Q: Which surface of the target does this nanobody cover?

A: It lies across a helix and neighboring loops of a Geminicoccus ribose-phosphate pyrophosphokinase, possibly a single domain of the enzyme. Every structure and every effect on binding described here comes from calculation rather than experiment.

Q: Here are the chains, each numbered sequentially, without an antibody numbering scheme.

Target: MKRDWPEPRPERTVIDPERLERILVQAAREGRPVSYRQVLDMFGQRLGSGTVGHLCRVLGVVDRARAEHGLPELACLVVRASDGQPGAGYFAAGDPQDPDARAALVARRQEQAFAWAGSL

Starting binder: QVQLVESGGGLVQAGGSLRLSCAASGFTSSLYAMAWFRRAPGKEREFVAYIYMVSGYTEYTDSVKGRFTISRDHAKNTVSLQMNSLRPEDTAVYYCAKVRNSERDSADYWGQGTRVTVSA

A model of the two together, with the target as the first chain:
Amino acid sequence: MKRDWPEPRPERTVIDPERLERILVQAAREGRPVSYRQVLDMFGQRLGSGTVGHLCRVLGVVDRARAEHGLPELACLVVRASDGQPGAGYFAAGDPQDPDARAALVARRQEQAFAWAGSL
Amino acid sequence: QVQLVESGGGLVQAGGSLRLSCAASGFTSSLYAMAWFRRAPGKEREFVAYIYMVSGYTEYTDSVKGRFTISRDHAKNTVSLQMNSLRPEDTAVYYCAKVRNSERDSADYWGQGTRVTVSA
């Protein structure tokens, strides 16, 4: 008789942009960042370069729509648990390369998201 | 070089209040958190309070909720801990720390500590 198989993992769900936005609006209302792992866990997805890349693409979809309505971005709230900084893929061409300038840029964007969320 | 300097410790009777301060220098990053830890005689250091410097989001250990308040001035890289309704079990050396990541339990840099003694 075979040994029992491990329990199946919870079903992986698609990273739906609307649900992702709700998660990040709540984080903004609380005034706190979230980690890539925390967000991926909410969608039943494992932390890895492929899943982080996918999450970043969906964050781009969310923030493009927000920008068209004059709303602050939310991607700046998603940071690595290890050092509290966004991953290198967060930064666009034309953003600063210097780590301290990068942190200052992210802090300003976070401030805008927190201020917006506090007015809700 | 990062330096953290605590002040405000002393001797106080139970039920009294103290305000601790921590001045941070040598930081070049704007994206960080600060925390207070304490170490009672013969015990390990324990977490007391956390603040995310961008937003002022706070967390506290259960034994101090409602009695202690952490606050910050992000522009001056300072944090304070207002300690009210002090009890003899609050007697400890209090340490200011810069948190290594966005999670409250990791510290990269420590101050030398300031002693708080609460007499019965």

How do they meet?

A: Mostly through CDR2. Binder Tyr52 rests against target Pro33 and Phe114 and hydrogen-bonds to Gln110. Binder Val54 and Ser55 also meet target Phe114, and the serine hydrogen-bonds to the backbone of target Gly31. Binder Tyr57 covers target Glu30, Gly31 and Arg32. In CDR1, Leu31 sits against Ala103, Val106 and Ala107 of the target helix.

Q: With that design as the incumbent, what do L31V, M53N and R100Y do?

A: They are predicted to destabilize the complex. Binder Leu31 has helix contacts to lose, whereas Met53 has no stable partner and Arg100, in CDR3, only grazes target Ser82 and Asp83. The variant cannot be placed reliably, so the cause stays open.

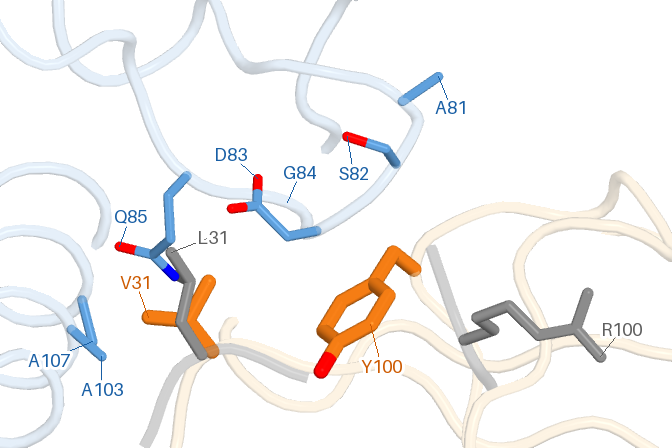
L31V and R100Y near target Ala103, Ala107 and Ala81 to Gln85, with old side chains gray, new ones orange and target residues blue. Throughout, dashed lines are the polar contacts of just the one model drawn; only those that persist from model to model count as bonds in the text.

Q: What about L31R with V54P?

A: That pair comes out far behind in the prediction, with no dependable placement. Arginine brings a charge to a nonpolar patch of the target helix, and proline may distort CDR2 beside target Phe114. Either could be responsible.

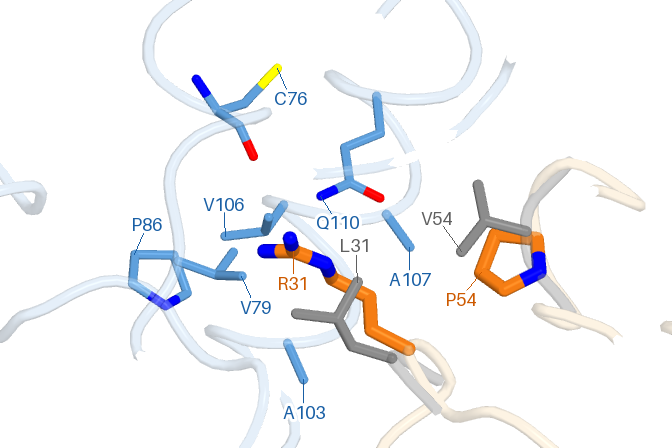
L31R and V54P laid onto the earlier pose, with target Ala103, Val106, Ala107 and Gln110.

Q: And V99A with R100K, in CDR3?

A: The prediction is essentially unchanged, and the incumbent stays. Binder position 99 has no steady partner with either side chain. Lysine keeps arginine's charge and merely trades a faint touch on target Ser82 and Asp83 for one on Ala81.

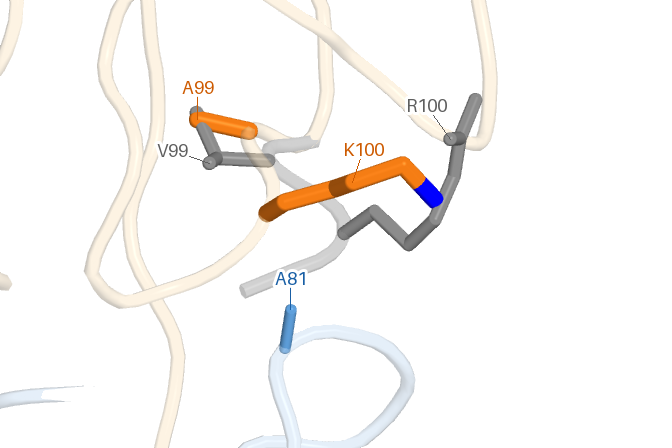
R100K and V99A with target Ala81, the old binder laid onto the new pose.

Q: How do L31V, R100Y and N101M fare?

A: They are favored by the calculation, and this variant becomes the incumbent. Binder Tyr100 lies along target Ser82, Asp83 and Gly84, a loop whose small residues plausibly suit a flat ring. Where binder Asn101 only brushes target Gly84, methionine reaches target Pro33, Val34, Ser35 and Ala81. Binder Val31 loses leucine's helix contacts, so the gain probably comes from CDR3, though no substitution is isolated.

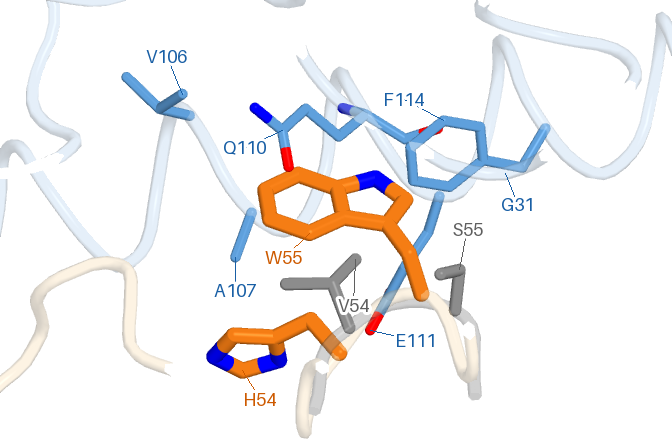
S55W and V54H laid onto the earlier pose, with target Gly31, Gln110, Glu111 and Phe114.

Q: Taken on the starting design, before those three substitutions, what do V54H and S55W do?

A: They are strongly disfavored against that design and are not kept. Two small binder residues beside target Phe114 become bulky rings, and the serine hydroxyl near target Gly31 disappears. Crowding and a lost hydrogen bond are plausible, but the variant's position is too uncertain to tell. The incumbent remains the design with L31V, R100Y and N101M.

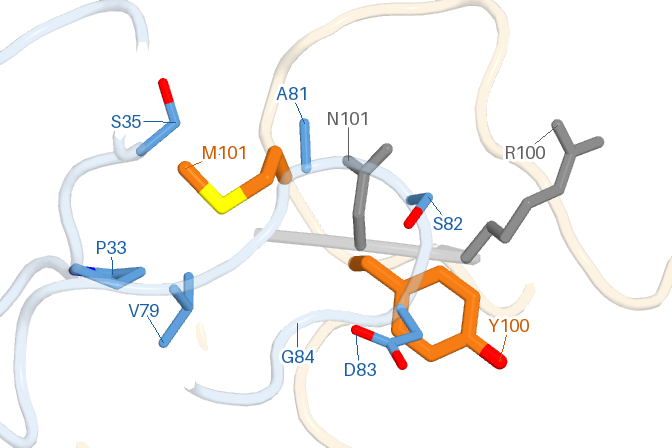
N101M and R100Y with target Pro33, Ser35, Val79 and Ala81 to Gly84, the old binder laid onto the new pose.

Q: What happens to the incumbent with Y100R and M101N?

A: It falls far behind and has no reliable placement. Restoring the original CDR3 removes the ring along target Ser82 to Gly84 and the methionine beside target Pro33. Only L31V remains, which suggests that the incumbent's advantage depends on the CDR3 pair.

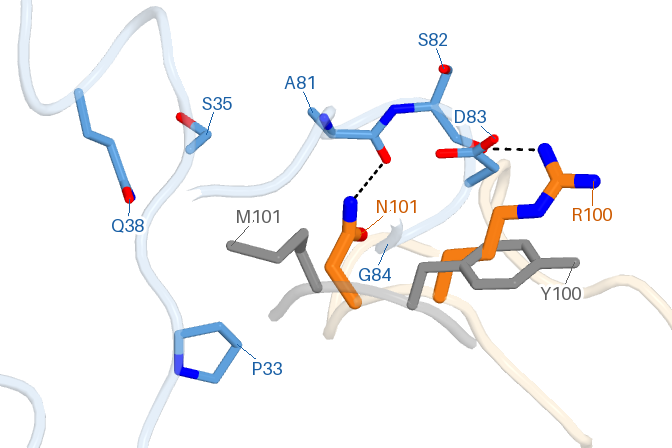
M101N and Y100R near target Pro33, Ser35, Gln38 and Ala81 to Gly84.

Q: And Y100K with M101N?

A: This is predicted to destabilize the complex greatly, leaving the new contacts unresolved. Flexible, charged lysine probably cannot replace a ring against the target loop, and short, polar asparagine seems a poor match for target Pro33 and Val34.

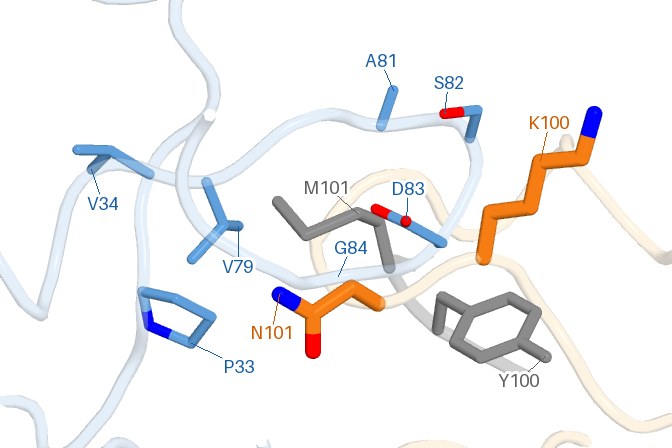
M101N and Y100K beside target Pro33, Val34, Val79 and Ala81 to Gly84.

Q: What of S29A in CDR1 and S106T in CDR3?

A: This variant comes out ahead and takes over as incumbent. Binder Ala29 skims target Asp100 and Ala103 much as serine does, but no longer Ala104, and binder Thr106 loses a faint contact with target Ala81. Meanwhile binder Val31 settles against target Ala103. A small repositioning may help, but the substituted residues' own contacts do not explain the gain.

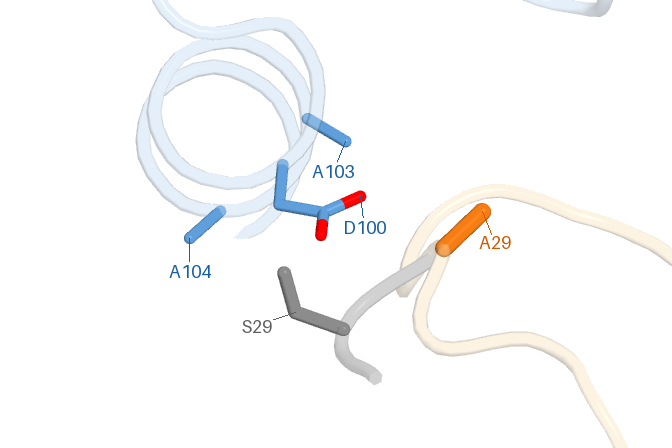
S29A beside target Asp100, Ala103 and Ala104.

Q: What follows from Y57W, Y100N and M101N?

A: The calculation heavily disfavors them and finds no convincing arrangement. Both CDR3 side chains that cover the target loops shrink to asparagine, while a larger ring replaces the tyrosine on target Gly31 and Arg32. The CDR3 losses could suffice, so this says little about tryptophan.

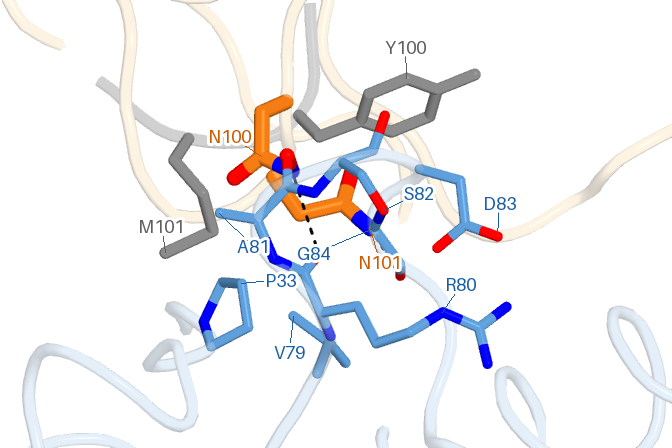
Y100N and M101N near target Pro33 and Val79 to Gly84.

Q: How about V54L and M101F?

A: They are predicted to stabilize the complex substantially, and both join the incumbent. Binder Leu54 keeps valine's contact with target Phe114 and extends along the helix to Ala107 and Glu111. Binder Phe101 retains methionine's partners and adds target Gln38 and Val79. Each larger nonpolar side chain seems to fill available space, although their shares of the gain cannot be separated.

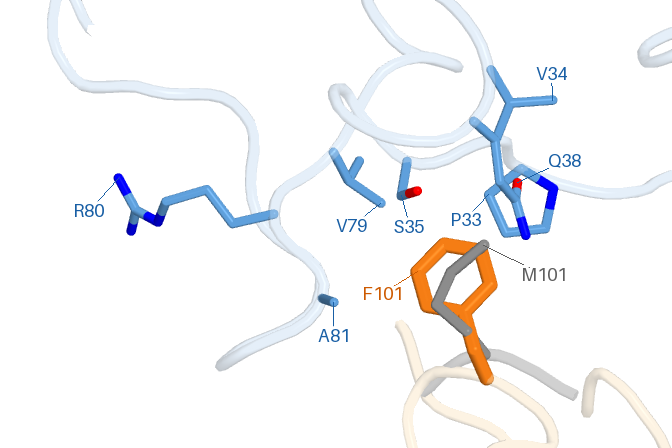
M101F among target Pro33, Val34, Ser35, Gln38, Val79 and Ala81.

Q: What do Y57E and Y100A give?

A: A variant far behind the incumbent, with an uncertain position on the target. Alanine is likely too small to cover target Ser82 to Gly84. Glutamate removes the ring lying over target Glu30 to Arg32 and might be repelled by Glu30, despite the nearby arginine.

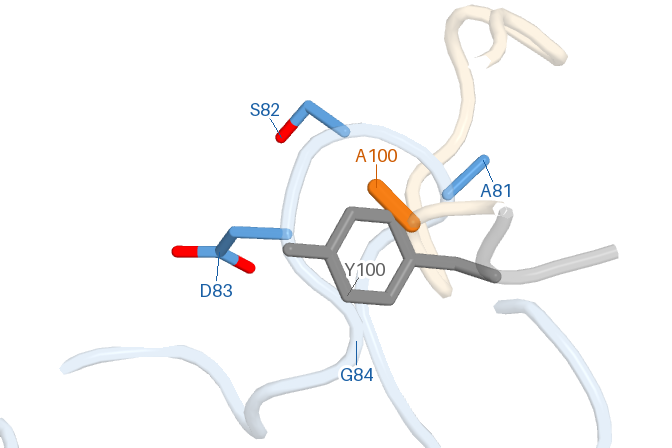
Y100A laid onto the earlier pose, with target Ala81 to Gly84.

Q: And A29P with Y50V?

A: They are strongly disfavored, and no clear pose emerges. The old contacts hardly explain it: binder Ala29 only skims target Asp100 and Ala103, and binder Tyr50, in CDR2, only grazes target Pro33. Proline may bend CDR1, or the tyrosine may support the binder's own loops.

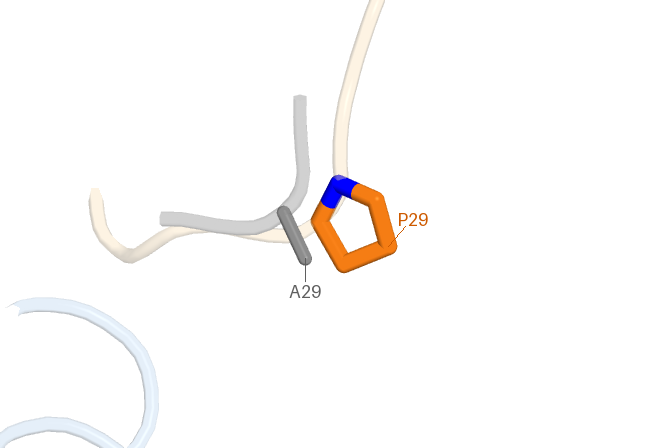
A29P laid onto the earlier pose, with no target residue close enough to be drawn.

Q: What is the effect of Y57H, F101M and D108I?

A: They are predicted to destabilize the complex markedly. Binder His57 gains a hydrogen bond to the backbone of target Glu30 but loses contact with Gly31. Binder Met101 falls short of target Gln38 and Val79, while Ile108 in CDR3 brushes target Ser82 as lightly as aspartate does. A hydrogen bond from binder Thr28 to target Asp100 also disappears. The new bond apparently cannot offset these losses.

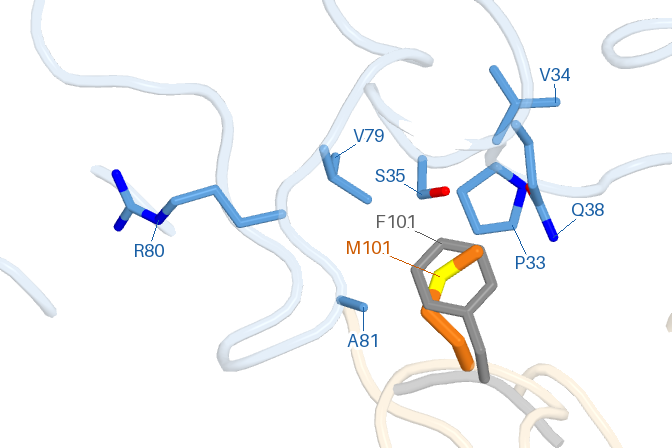
F101M among target Pro33, Val34, Ser35, Gln38, Val79 and Ala81.

Q: Where do Y100K and F101N land?

A: Far behind in the prediction, without a trustworthy pose. Both CDR3 rings give way to polar side chains, presumably sacrificing the fit along target Ser82 to Gly84 and between target Pro33 and Val79.

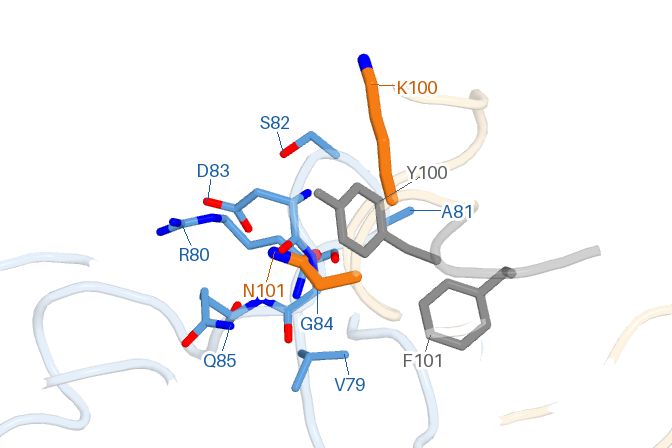
F101N and Y100K laid onto the earlier pose, with target Val79 to Gln85.

Q: And Y57H with F101N?

A: The calculation sharply disfavors this variant and cannot place it securely. Keeping binder Tyr100 is evidently not enough. Asparagine probably leaves the space by target Pro33 and Val79 unfilled, though the smaller ring beside target Glu30 to Arg32 may also contribute.

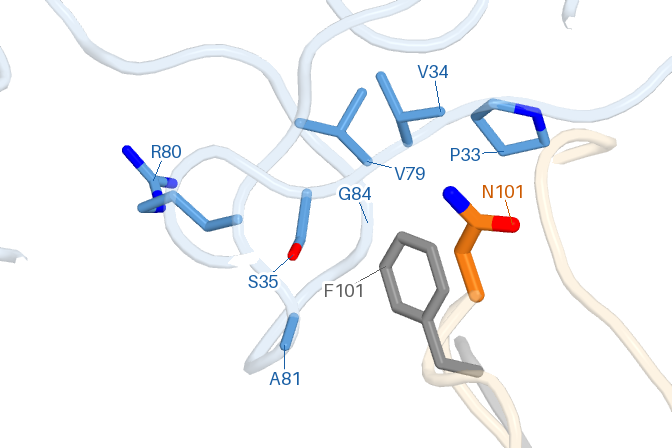
F101N near target Pro33, Val34, Ser35, Val79 and Ala81.

Q: What about S30Y and L54N?

A: They come out far behind, with the new contacts undetermined. Asparagine replaces leucine's nonpolar surface against target Ala107, Glu111 and Phe114. In CDR1, tyrosine adds bulk where serine just reaches target Ala103. Lost packing, crowding or both could account for it.

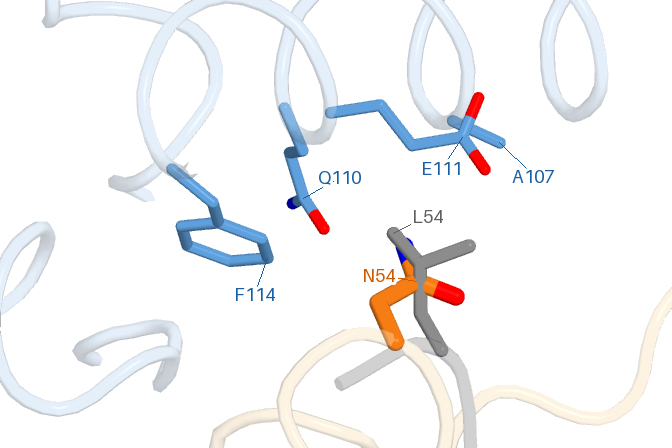
L54N laid onto the earlier pose, with target Ala107, Gln110, Glu111 and Phe114.

Q: Which design is best overall?

A: The incumbent carrying S29A, L31V, V54L, R100Y, N101F and S106T, which comes out far ahead of the start with a confidently predicted interface.

Its sequence: QVQLVESGGGLVQAGGSLRLSCAASGFTASVYAMAWFRRAPGKEREFVAYIYMLSGYTEYTDSVKGRFTISRDHAKNTVSLQMNSLRPEDTAVYYCAKVYFSERDTADYWGQGTRVTVSA

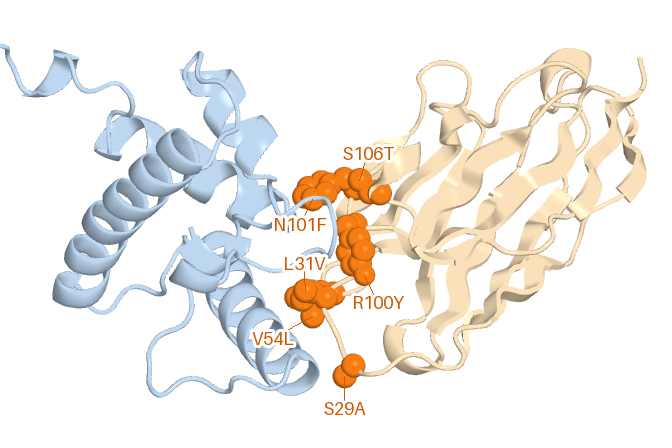
The whole final complex, with the target pale blue, the binder pale orange and side chains that differ from the start as orange spheres.

Q: What does this target want from a binder?

A: The predictions favor aromatic and nonpolar side chains sized to their sites. In CDR3, that means a flat ring at 100 along target Ser82 to Gly84, and a large hydrophobic residue at 101, preferably phenylalanine, between target Pro33 and Val79. In CDR2, they favor leucine at 54 against the target helix and tyrosine at 57 over target Glu30 to Arg32. Binder Tyr52 and the small Ser55 supply hydrogen bonds to target Gln110 and Gly31, respectively.

Around that core, binder Thr28 hydrogen-bonds to target Asp100, binder Val31 meets target Val106 and Ala107, and binder Thr106 rests on target Ala81.

The predictions disfavor variants that trade the CDR3 rings for small or charged residues, put proline or polar residues at binder position 54, enlarge Ser55 or replace Tyr57. Because the substitutions come in combinations, each single-position preference remains an inference.